The target is a YdcF family protein from Alteromonadales.

Target sequence: MSELILQLGAPNLANGQLSSIAQARCETTFHCWQQAPSQFIMCTGGFGAHFNQSTRLHANWVQDYLVNLGVPSDKFLAPVASRFTFEDASLSLAPLTELKTRFGLTQLTLVTSDFHMPRVQLIFNALLLSGAQPLLRRDQLIYLPAPTPLPKPEQQALVAHEQSVMAREQHNIAAYQQALAPIKKS

Starting minibinder sequence: SEKEEIRELLKRYINDPNSLSDEEKRALYDYLDAHLDEVLEDFPELNEDGGMTIDSAFIMLRVYMKQQ

A model of the two together, with the target as the first chain:
Amino acid sequence: MSELILQLGAPNLANGQLSSIAQARCETTFHCWQQAPSQFIMCTGGFGAHFNQSTRLHANWVQDYLVNLGVPSDKFLAPVASRFTFEDASLSLAPLTELKTRFGLTQLTLVTSDFHMPRVQLIFNALLLSGAQPLLRRDQLIYLPAPTPLPKPEQQALVAHEQSVMAREQHNIAAYQQALAPIKKS
Amino acid sequence: SEKEEIRELLKRYINDPNSLSDEEKRALYDYLDAHLDEVLEDFPELNEDGGMTIDSAFIMLRVYMKQQ
Repeated sequence: MSELILQLGAPNLANGQLSSIAQARCETTFHCWQQAPSQFIMCTGGFGAHFNQSTRLHANWVQDYLVNLGVPSDKFLAPVASRFTFEDASLSLAPLTELKTRFGLTQLTLVTSDFHMPRVQLIFNALLLSGAQPLLRRDQLIYLPAPTPLPKPEQQALVAHEQSVMAREQHNIAAYQQALAPIKKS
Repeated sequence: SEKEEIRELLKRYINDPNSLSDEEKRALYDYLDAHLDEVLEDFPELNEDGGMTIDSAFIMLRVYMKQQ
């Protein structure tokens, strides 16, 4: 188990089903998996009032979709029950570190929507590639964007929202890094 | 109320993370971990002060709790 696909969660529809955005991510993951079926898949997405109000983890809905497309159920690792984008990265660190330590993680392919990639790359680069002991080298991390199956005005609104939250995300990264810093001598 | 106690702990933490005891940090973390969406809806003014946001405070608390 040296190669892993990590699919990031997207909000469920109000009825609890996967959105067209989430389905496009699933189709992208499936195509990637078909190119090298020995890869494992880990999915993110838990619960949240504005994310997933169903009785099941978003990641479990994603897994069911991929199984229905033809991915064997034994290809899935335990899901990451993230509630927002920063948690996609921060909660993935422990299971990714465990996989690297025990089995050797040589490649991580990260699937999210094209409009979301700038923010996702900002977070994952900071948490996976930086610091004194980075989890991965840059050449081990592949960002694979899924197309967004929505009309252009709606895609523009999604991009505008992403731009509006980038500063907040940089603060989240800084807070995380500050909390990890060694305690200074008084 | 519990909600008002948490608001006060959160405001203190945002102002100065060292102003809370370990027990207070754990209580705040446990509440935020269970109720983050509700806290974001109930106390939006805590995100308006130009300092640490509720999200950032929760992220920092999680790191501290994992170090325990």

All structures and outcomes are computed rather than measured, each effect being inferred by comparing predicted complexes.

## Trial 1: positions 32 and 48

The mutations are L to M at position 32 and E to K at position 48. Predicted affinity for the target improves greatly. Binder L32, in helix 2, only grazes target R83, and M32 has no stable contact. Loop position 48 has none before or after. The contacts do not explain the gain, and neither mutation can be credited alone. Both are carried forward into the parent, the best design so far, on which the next trial builds.

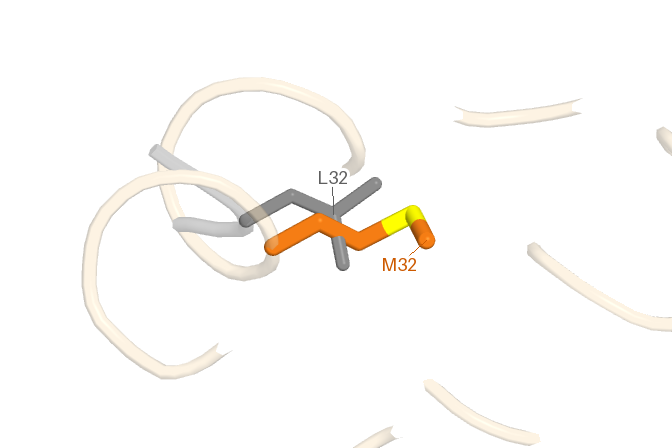
L to M at position 32, with no target residue near enough to draw; close-ups show the old side chain in gray, the new in orange and target residues in blue. Each close-up shows one of several predicted models, with close polar atoms joined by dashes; the description keeps to bonds found in a majority of the models.

## Trial 2: position 67

Q to R at position 67 seems to diminish predicted affinity sharply. In the parent, Q67 of helix 3 hydrogen-bonds to the backbone of target A179. With arginine, the binder cannot be placed reliably on the target, so its new contacts are unknown. The longer, charged side chain may be a poor substitute for the neutral amide. The parent is retained.

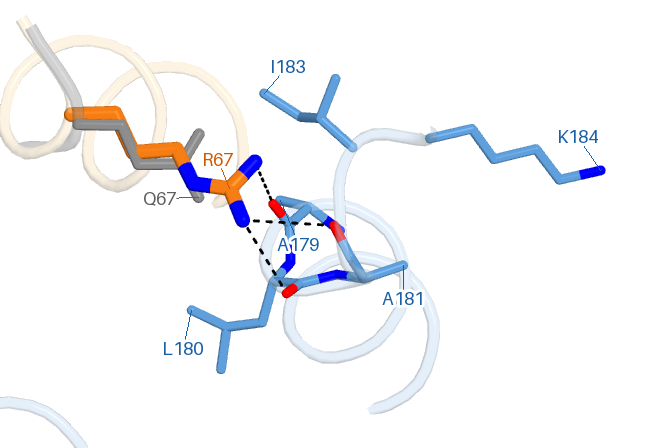
Q to R at position 67, with target A179, L180, A181, I183 and K184.

## Trial 3: position 55

When D to Q at position 55 is put into the binder, modelled affinity rises. Binder D55, in helix 3, forms a salt bridge with target R168, whereas Q55 rests against target F84 and hydrogen-bonds to target N172. Glutamine is longer and uncharged, which plausibly lets it lie beside an aromatic ring while reaching a polar partner.

Nearby, binder G50 gains a backbone hydrogen bond to target H171, binder I59 gains contact with target F84, and binder S56 trades a hydrogen bond to target N172 for packing. A close approach of negative charges, binder D33 and target E87, also disappears. This variant becomes the parent.

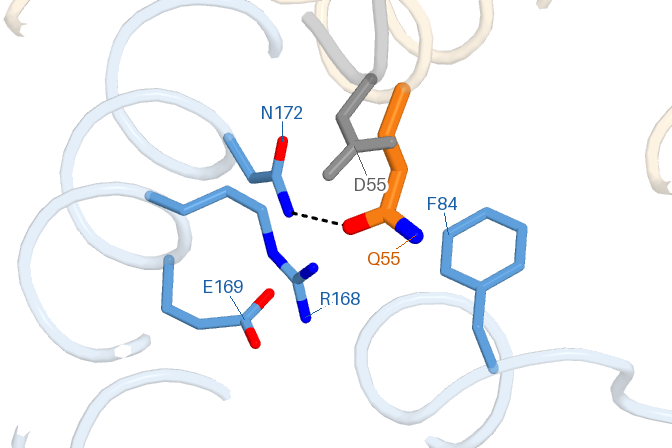
D to Q at position 55, with target F84, R168, E169 and N172.

## Trial 4: position 27

Computed affinity after A to K at position 27 is greatly reduced. Neither residue at this helix 2 position makes a lasting contact with the target, yet the binder shifts in the complex. A long, charged side chain in place of alanine might disturb the binder's own helices, but the contacts do not establish a cause. The mutation is dropped.

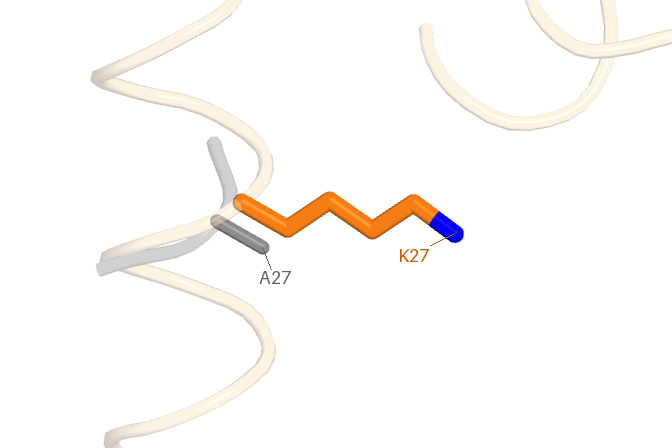
A to K at position 27, with no target residue near enough to draw.

## Trial 5: positions 37 and 41

Against the parent, D to N at position 37 with E to D at position 41 is predicted to give a much poorer binder. In helix 2, binder D37 lies against target G48 and A49 and hydrogen-bonds to the A49 backbone. N37 still meets G48 but bonds to the backbone of target F47 instead. Binder E41 hydrogen-bonds to target H50, while the shorter D41 only brushes A49 and H50. Lost charge at 37, lost reach at 41, or both may loosen the hold on this target loop. Neither mutation is kept.

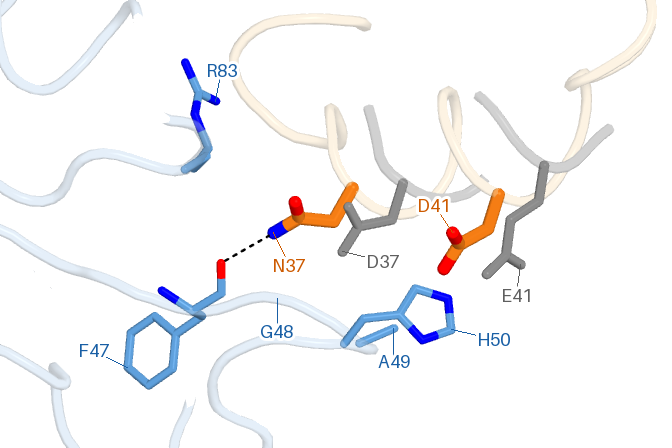
D to N at position 37 and E to D at position 41, with target F47, G48, A49, H50 and R83.

## Trial 6: position 56

The mutation is S to H at position 56. Predicted affinity worsens greatly. Binder S56, in helix 3, sits against target N172 and makes a backbone hydrogen bond to it. The variant docks differently, with H56 against target P145 and P147. The imidazole ring is probably too large for the space that serine occupies. The parent stands.

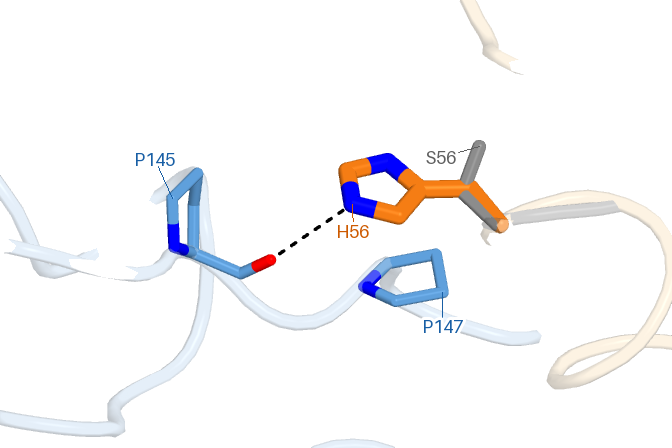
S to H at position 56, with the old binder superimposed on the new pose and target P145 and P147 drawn.

## Trial 7: position 56

S to K at position 56 appears to lower computed affinity substantially. The parent's serine fits closely against target N172, but the lysine variant has no dependable predicted placement. Histidine and lysine differ in shape and charge, so their shared outcome suggests that this position needs a small side chain. S56 is retained.

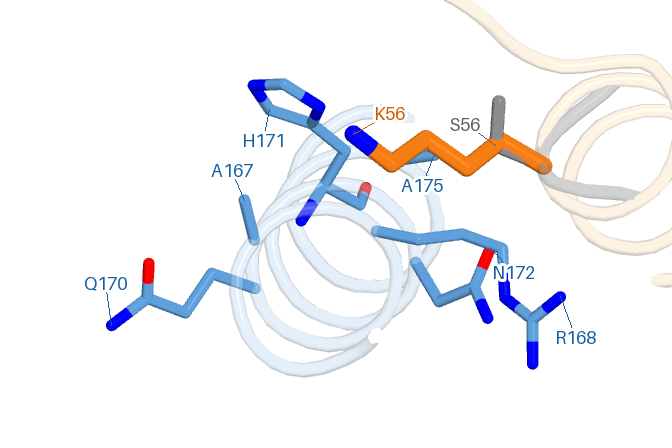
S to K at position 56, with the variant superimposed on the parent's pose and target A167, R168, Q170, H171, N172 and A175 drawn.

## Trial 8: position 63

When V to Q at position 63 is introduced, expected affinity falls steeply. Binder V63, in helix 3, nestles among target Y176, A179 and L180. Q63 keeps Y176 and A179 but loses L180, and binder M60 loses its contact with target A179. A new hydrogen bond from binder Q55 to target R168 evidently does not compensate. A polar amide likely suits this hydrophobic patch less well than compact, nonpolar valine. The mutation is discarded.

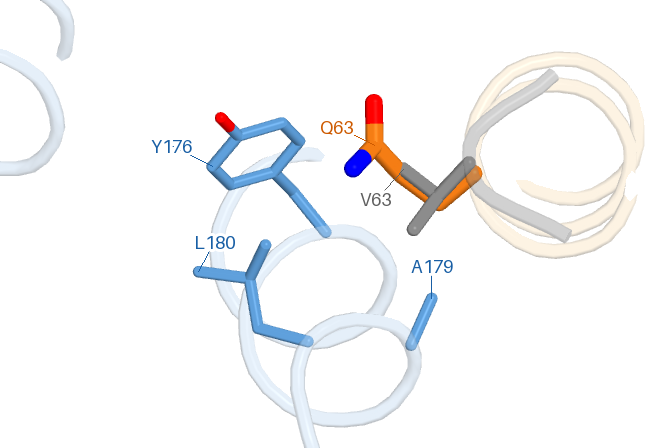
V to Q at position 63, with target Y176, A179 and L180.

## Trial 9: position 33

Modelled affinity after D to T at position 33 is much reduced. Binder D33, in helix 2, holds target R83 through a salt bridge and a backbone hydrogen bond. The variant's position on the target is too uncertain for contacts to be assigned. Threonine cannot form the salt bridge, and its branched side chain is not well suited to helices, so either property could contribute. The parent keeps D33.

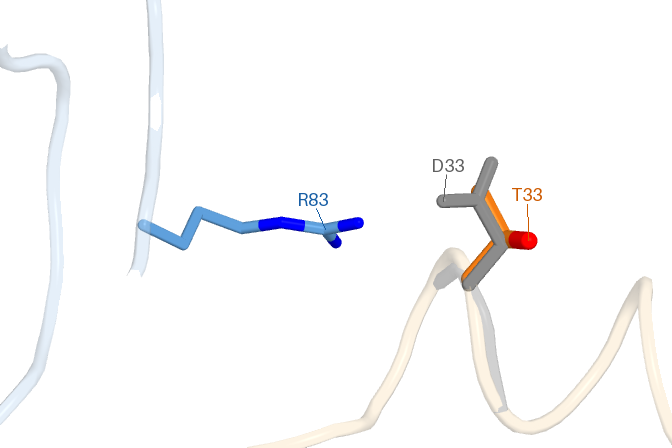
D to T at position 33, with the variant superimposed on the parent's pose and target R83 drawn.

## Trial 10: position 29

Relative to the parent, Y to F at position 29 is predicted to make a better binder. The mutation removes a hydroxyl group from an aromatic ring in helix 2. Neither side chain engages the target consistently, so the contacts leave the gain unexplained. F29 is carried into the new parent.

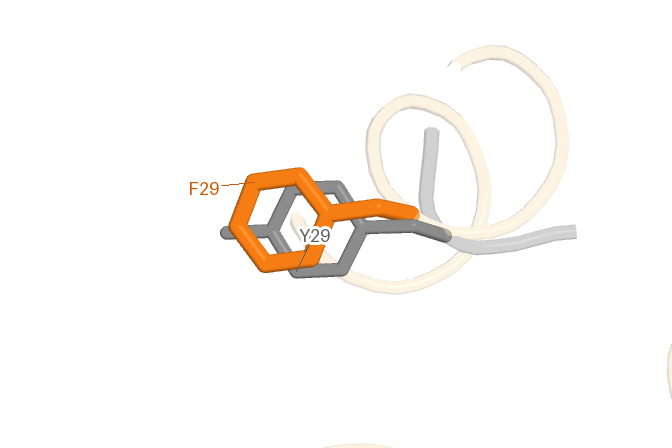
Y to F at position 29, with no target residue near enough to draw.

## Trial 11: positions 33 and 52

The mutations are D to E at position 33 and M to F at position 52. Predicted affinity worsens markedly. Binder E33 keeps the backbone hydrogen bond to target R83 but loses the salt bridge, which suggests that length matters to this pairing as well as charge. Binder loop residue M52 has no stable target contact, whereas F52 lies against target V165 and R168. Binder Q67 also loses its hydrogen bond to target A179. The lost salt bridge is a plausible cause, although the mutations' effects cannot be separated. Both are dropped.

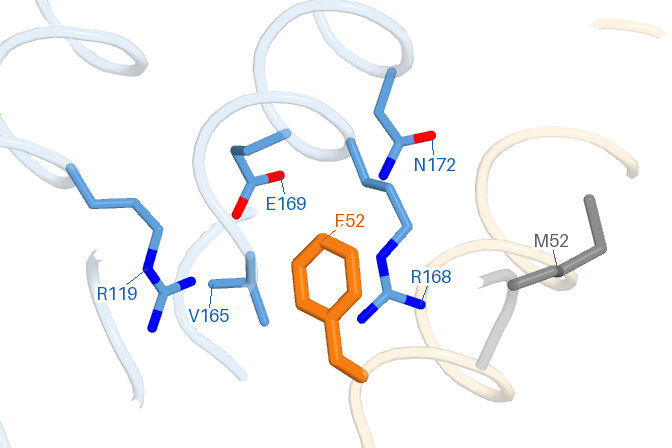
M to F at position 52, with the old binder superimposed on the new pose and target R119, V165, R168, E169 and N172 drawn.

## Trial 12: position 67

Q to R at position 67, now in a parent carrying Q55 and F29, seems to diminish modelled affinity greatly. Binder Q67 hydrogen-bonds to the backbone of target A179. R67 bonds to the backbones of target A179, L180 and A181 and leans on target I183. These added contacts do not account for the decline; the cost of immobilizing a flexible, charged side chain and stripping its water may outweigh them. The parent is unchanged.

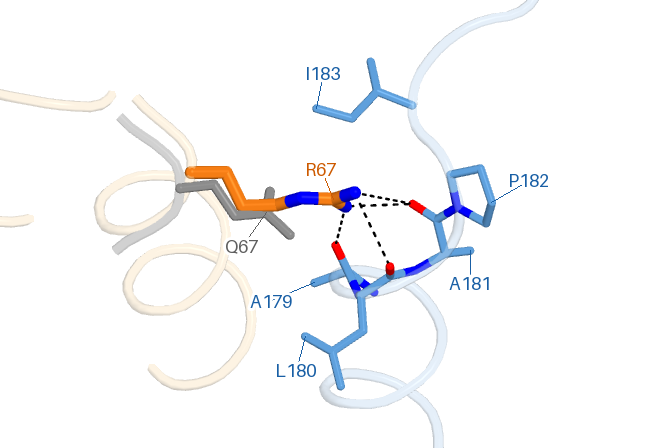
Q to R at position 67, with target A179, L180, A181, P182 and I183.

## Trial 13: positions 55 and 58

When Q to I at position 55 and F to Y at position 58 enter the binder, computed affinity falls sharply. Binder I55 still touches target F84, but its nonpolar side chain cannot keep the hydrogen bond to target N172. Binder F58, in helix 3, lies against target R83 and F84, while Y58 keeps F84 and hydrogen-bonds to R83 instead. Binder I59 loses contact with target F84, and binder R62 loses its salt bridge with target E87. Either mutation could be responsible, and neither is kept.

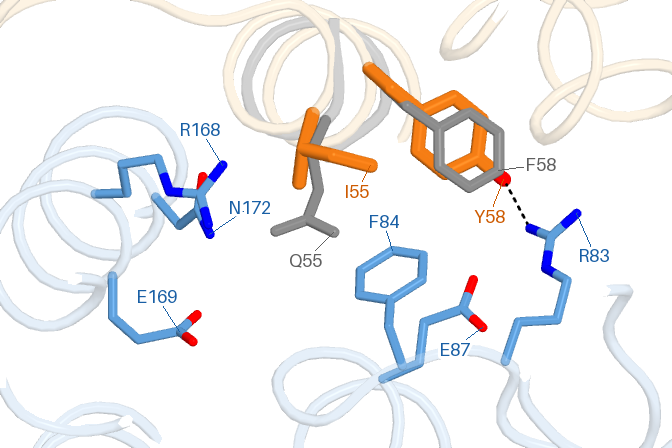
Q to I at position 55 and F to Y at position 58, with target R83, F84, E87, R168, E169 and N172.

## Trial 14: positions 63 and 67

Expected affinity after V to I at position 63 and Q to R at position 67 is greatly reduced. Binder I63 meets target Y176, A179 and L180, as valine does. Binder R67 extends glutamine's hydrogen bonding from the backbone of target A179 to those of L180 and A181, and rests on target L180 and I183. The arginine alone causes a large predicted loss in this same parent, so it could explain the result, leaving the effect of isoleucine unresolved. The parent is retained.

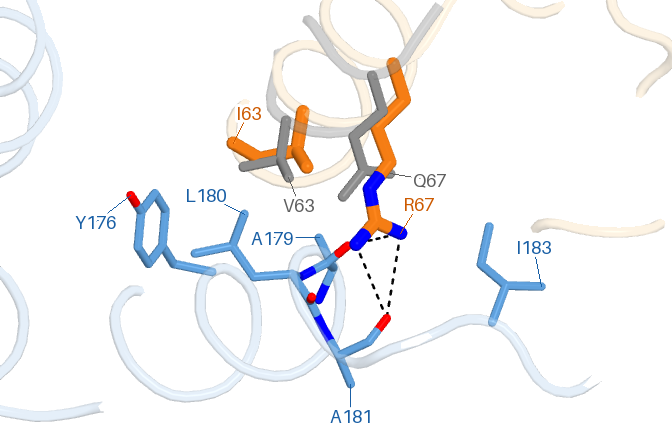
V to I at position 63 and Q to R at position 67, with target Y176, A179, L180, A181 and I183.

## Trial 15: position 64

Against the parent, Y to F at position 64 is predicted to yield a better binder. Binder Y64, in helix 3, touches target A179 in the starting design but has no persistent contact in the current parent, and F64 has none either. Any benefit of removing the hydroxyl is not evident from the contacts. This variant becomes the parent.

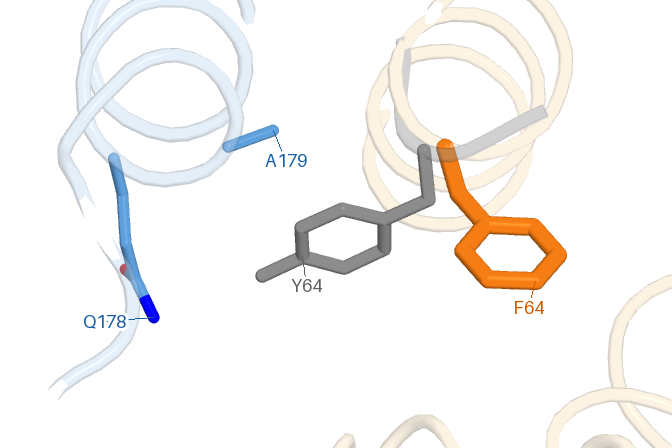
Y to F at position 64, with target Q178 and A179.

## Trial 16: positions 27 and 67

The mutations are A to K at position 27 and Q to R at position 67. Predicted affinity worsens. Binder position 27 again has no stable target contact before or after. Binder Q67 only skims target A179 and L180 in this parent, whereas R67 hydrogen-bonds to the backbones of target A179, L180 and A181 and lies against L180. The contacts do not explain the loss, though each mutation is also unfavorable alone in earlier parents. Neither is kept.

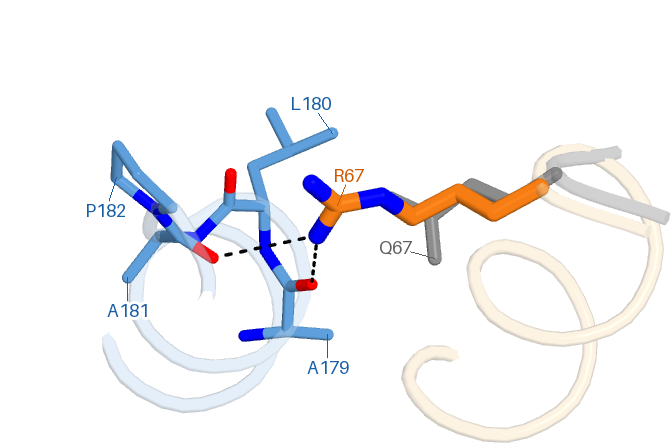
Q to R at position 67, with target A179, L180, A181 and P182.

## Final design

The best design is the variant from trial 15. It carries L to M at position 32, E to K at position 48, D to Q at position 55, and Y to F at positions 29 and 64. It is predicted to bind far better than the starting design, and its interface is modelled with confidence.

Final sequence: SEKEEIRELLKRYINDPNSLSDEEKRALFDYMDAHLDEVLEDFPELNKDGGMTIQSAFIMLRVFMKQQ

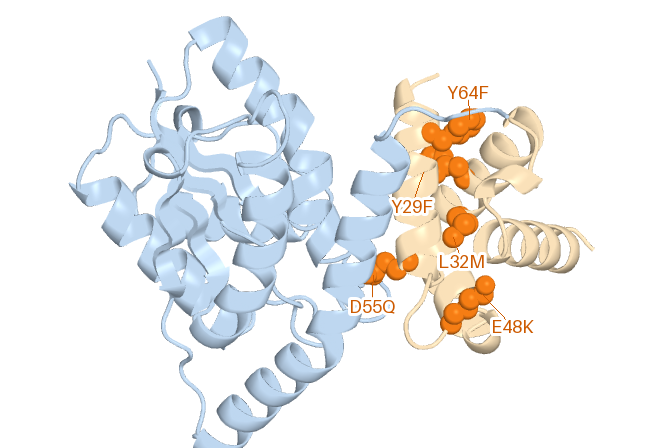
The final complex, with the target in pale blue, the binder in pale orange and side chains that differ from the start as orange spheres.

## What the predictions favor

The predictions favor a binder whose helix 3 lays nonpolar side chains along the target: F58 on target R83 and F84, I59 on target F84, F86, N172 and Y176, M60 on target A175 and A179, and V63 on target Y176, A179 and L180. Position 55 is best served, among the residues tried, by glutamine, which both packs against target F84 and hydrogen-bonds to target N172. Position 56 appears to need a small residue such as serine.

Around these, the predictions favor acidic side chains of the original lengths in helix 2: D33 for target R83, D37 for the backbone of target A49, and E41 for target H50. Binder R62 pairs with target E87, and the backbone of binder G50 bonds to target H171, although these positions, like 59 and 60, are never mutated. Phenylalanine is preferred to tyrosine at binder positions 29 and 64, and M32 and K48 are favorable as a pair, all without stable target contacts.

The predictions disfavor bulk at binder position 56, a polar amide at 63, threonine at 33, lysine at 27 and arginine at 67. That arginine is disfavored even when it adds hydrogen bonds, so a richer set of contacts is not in itself a sign of higher predicted affinity.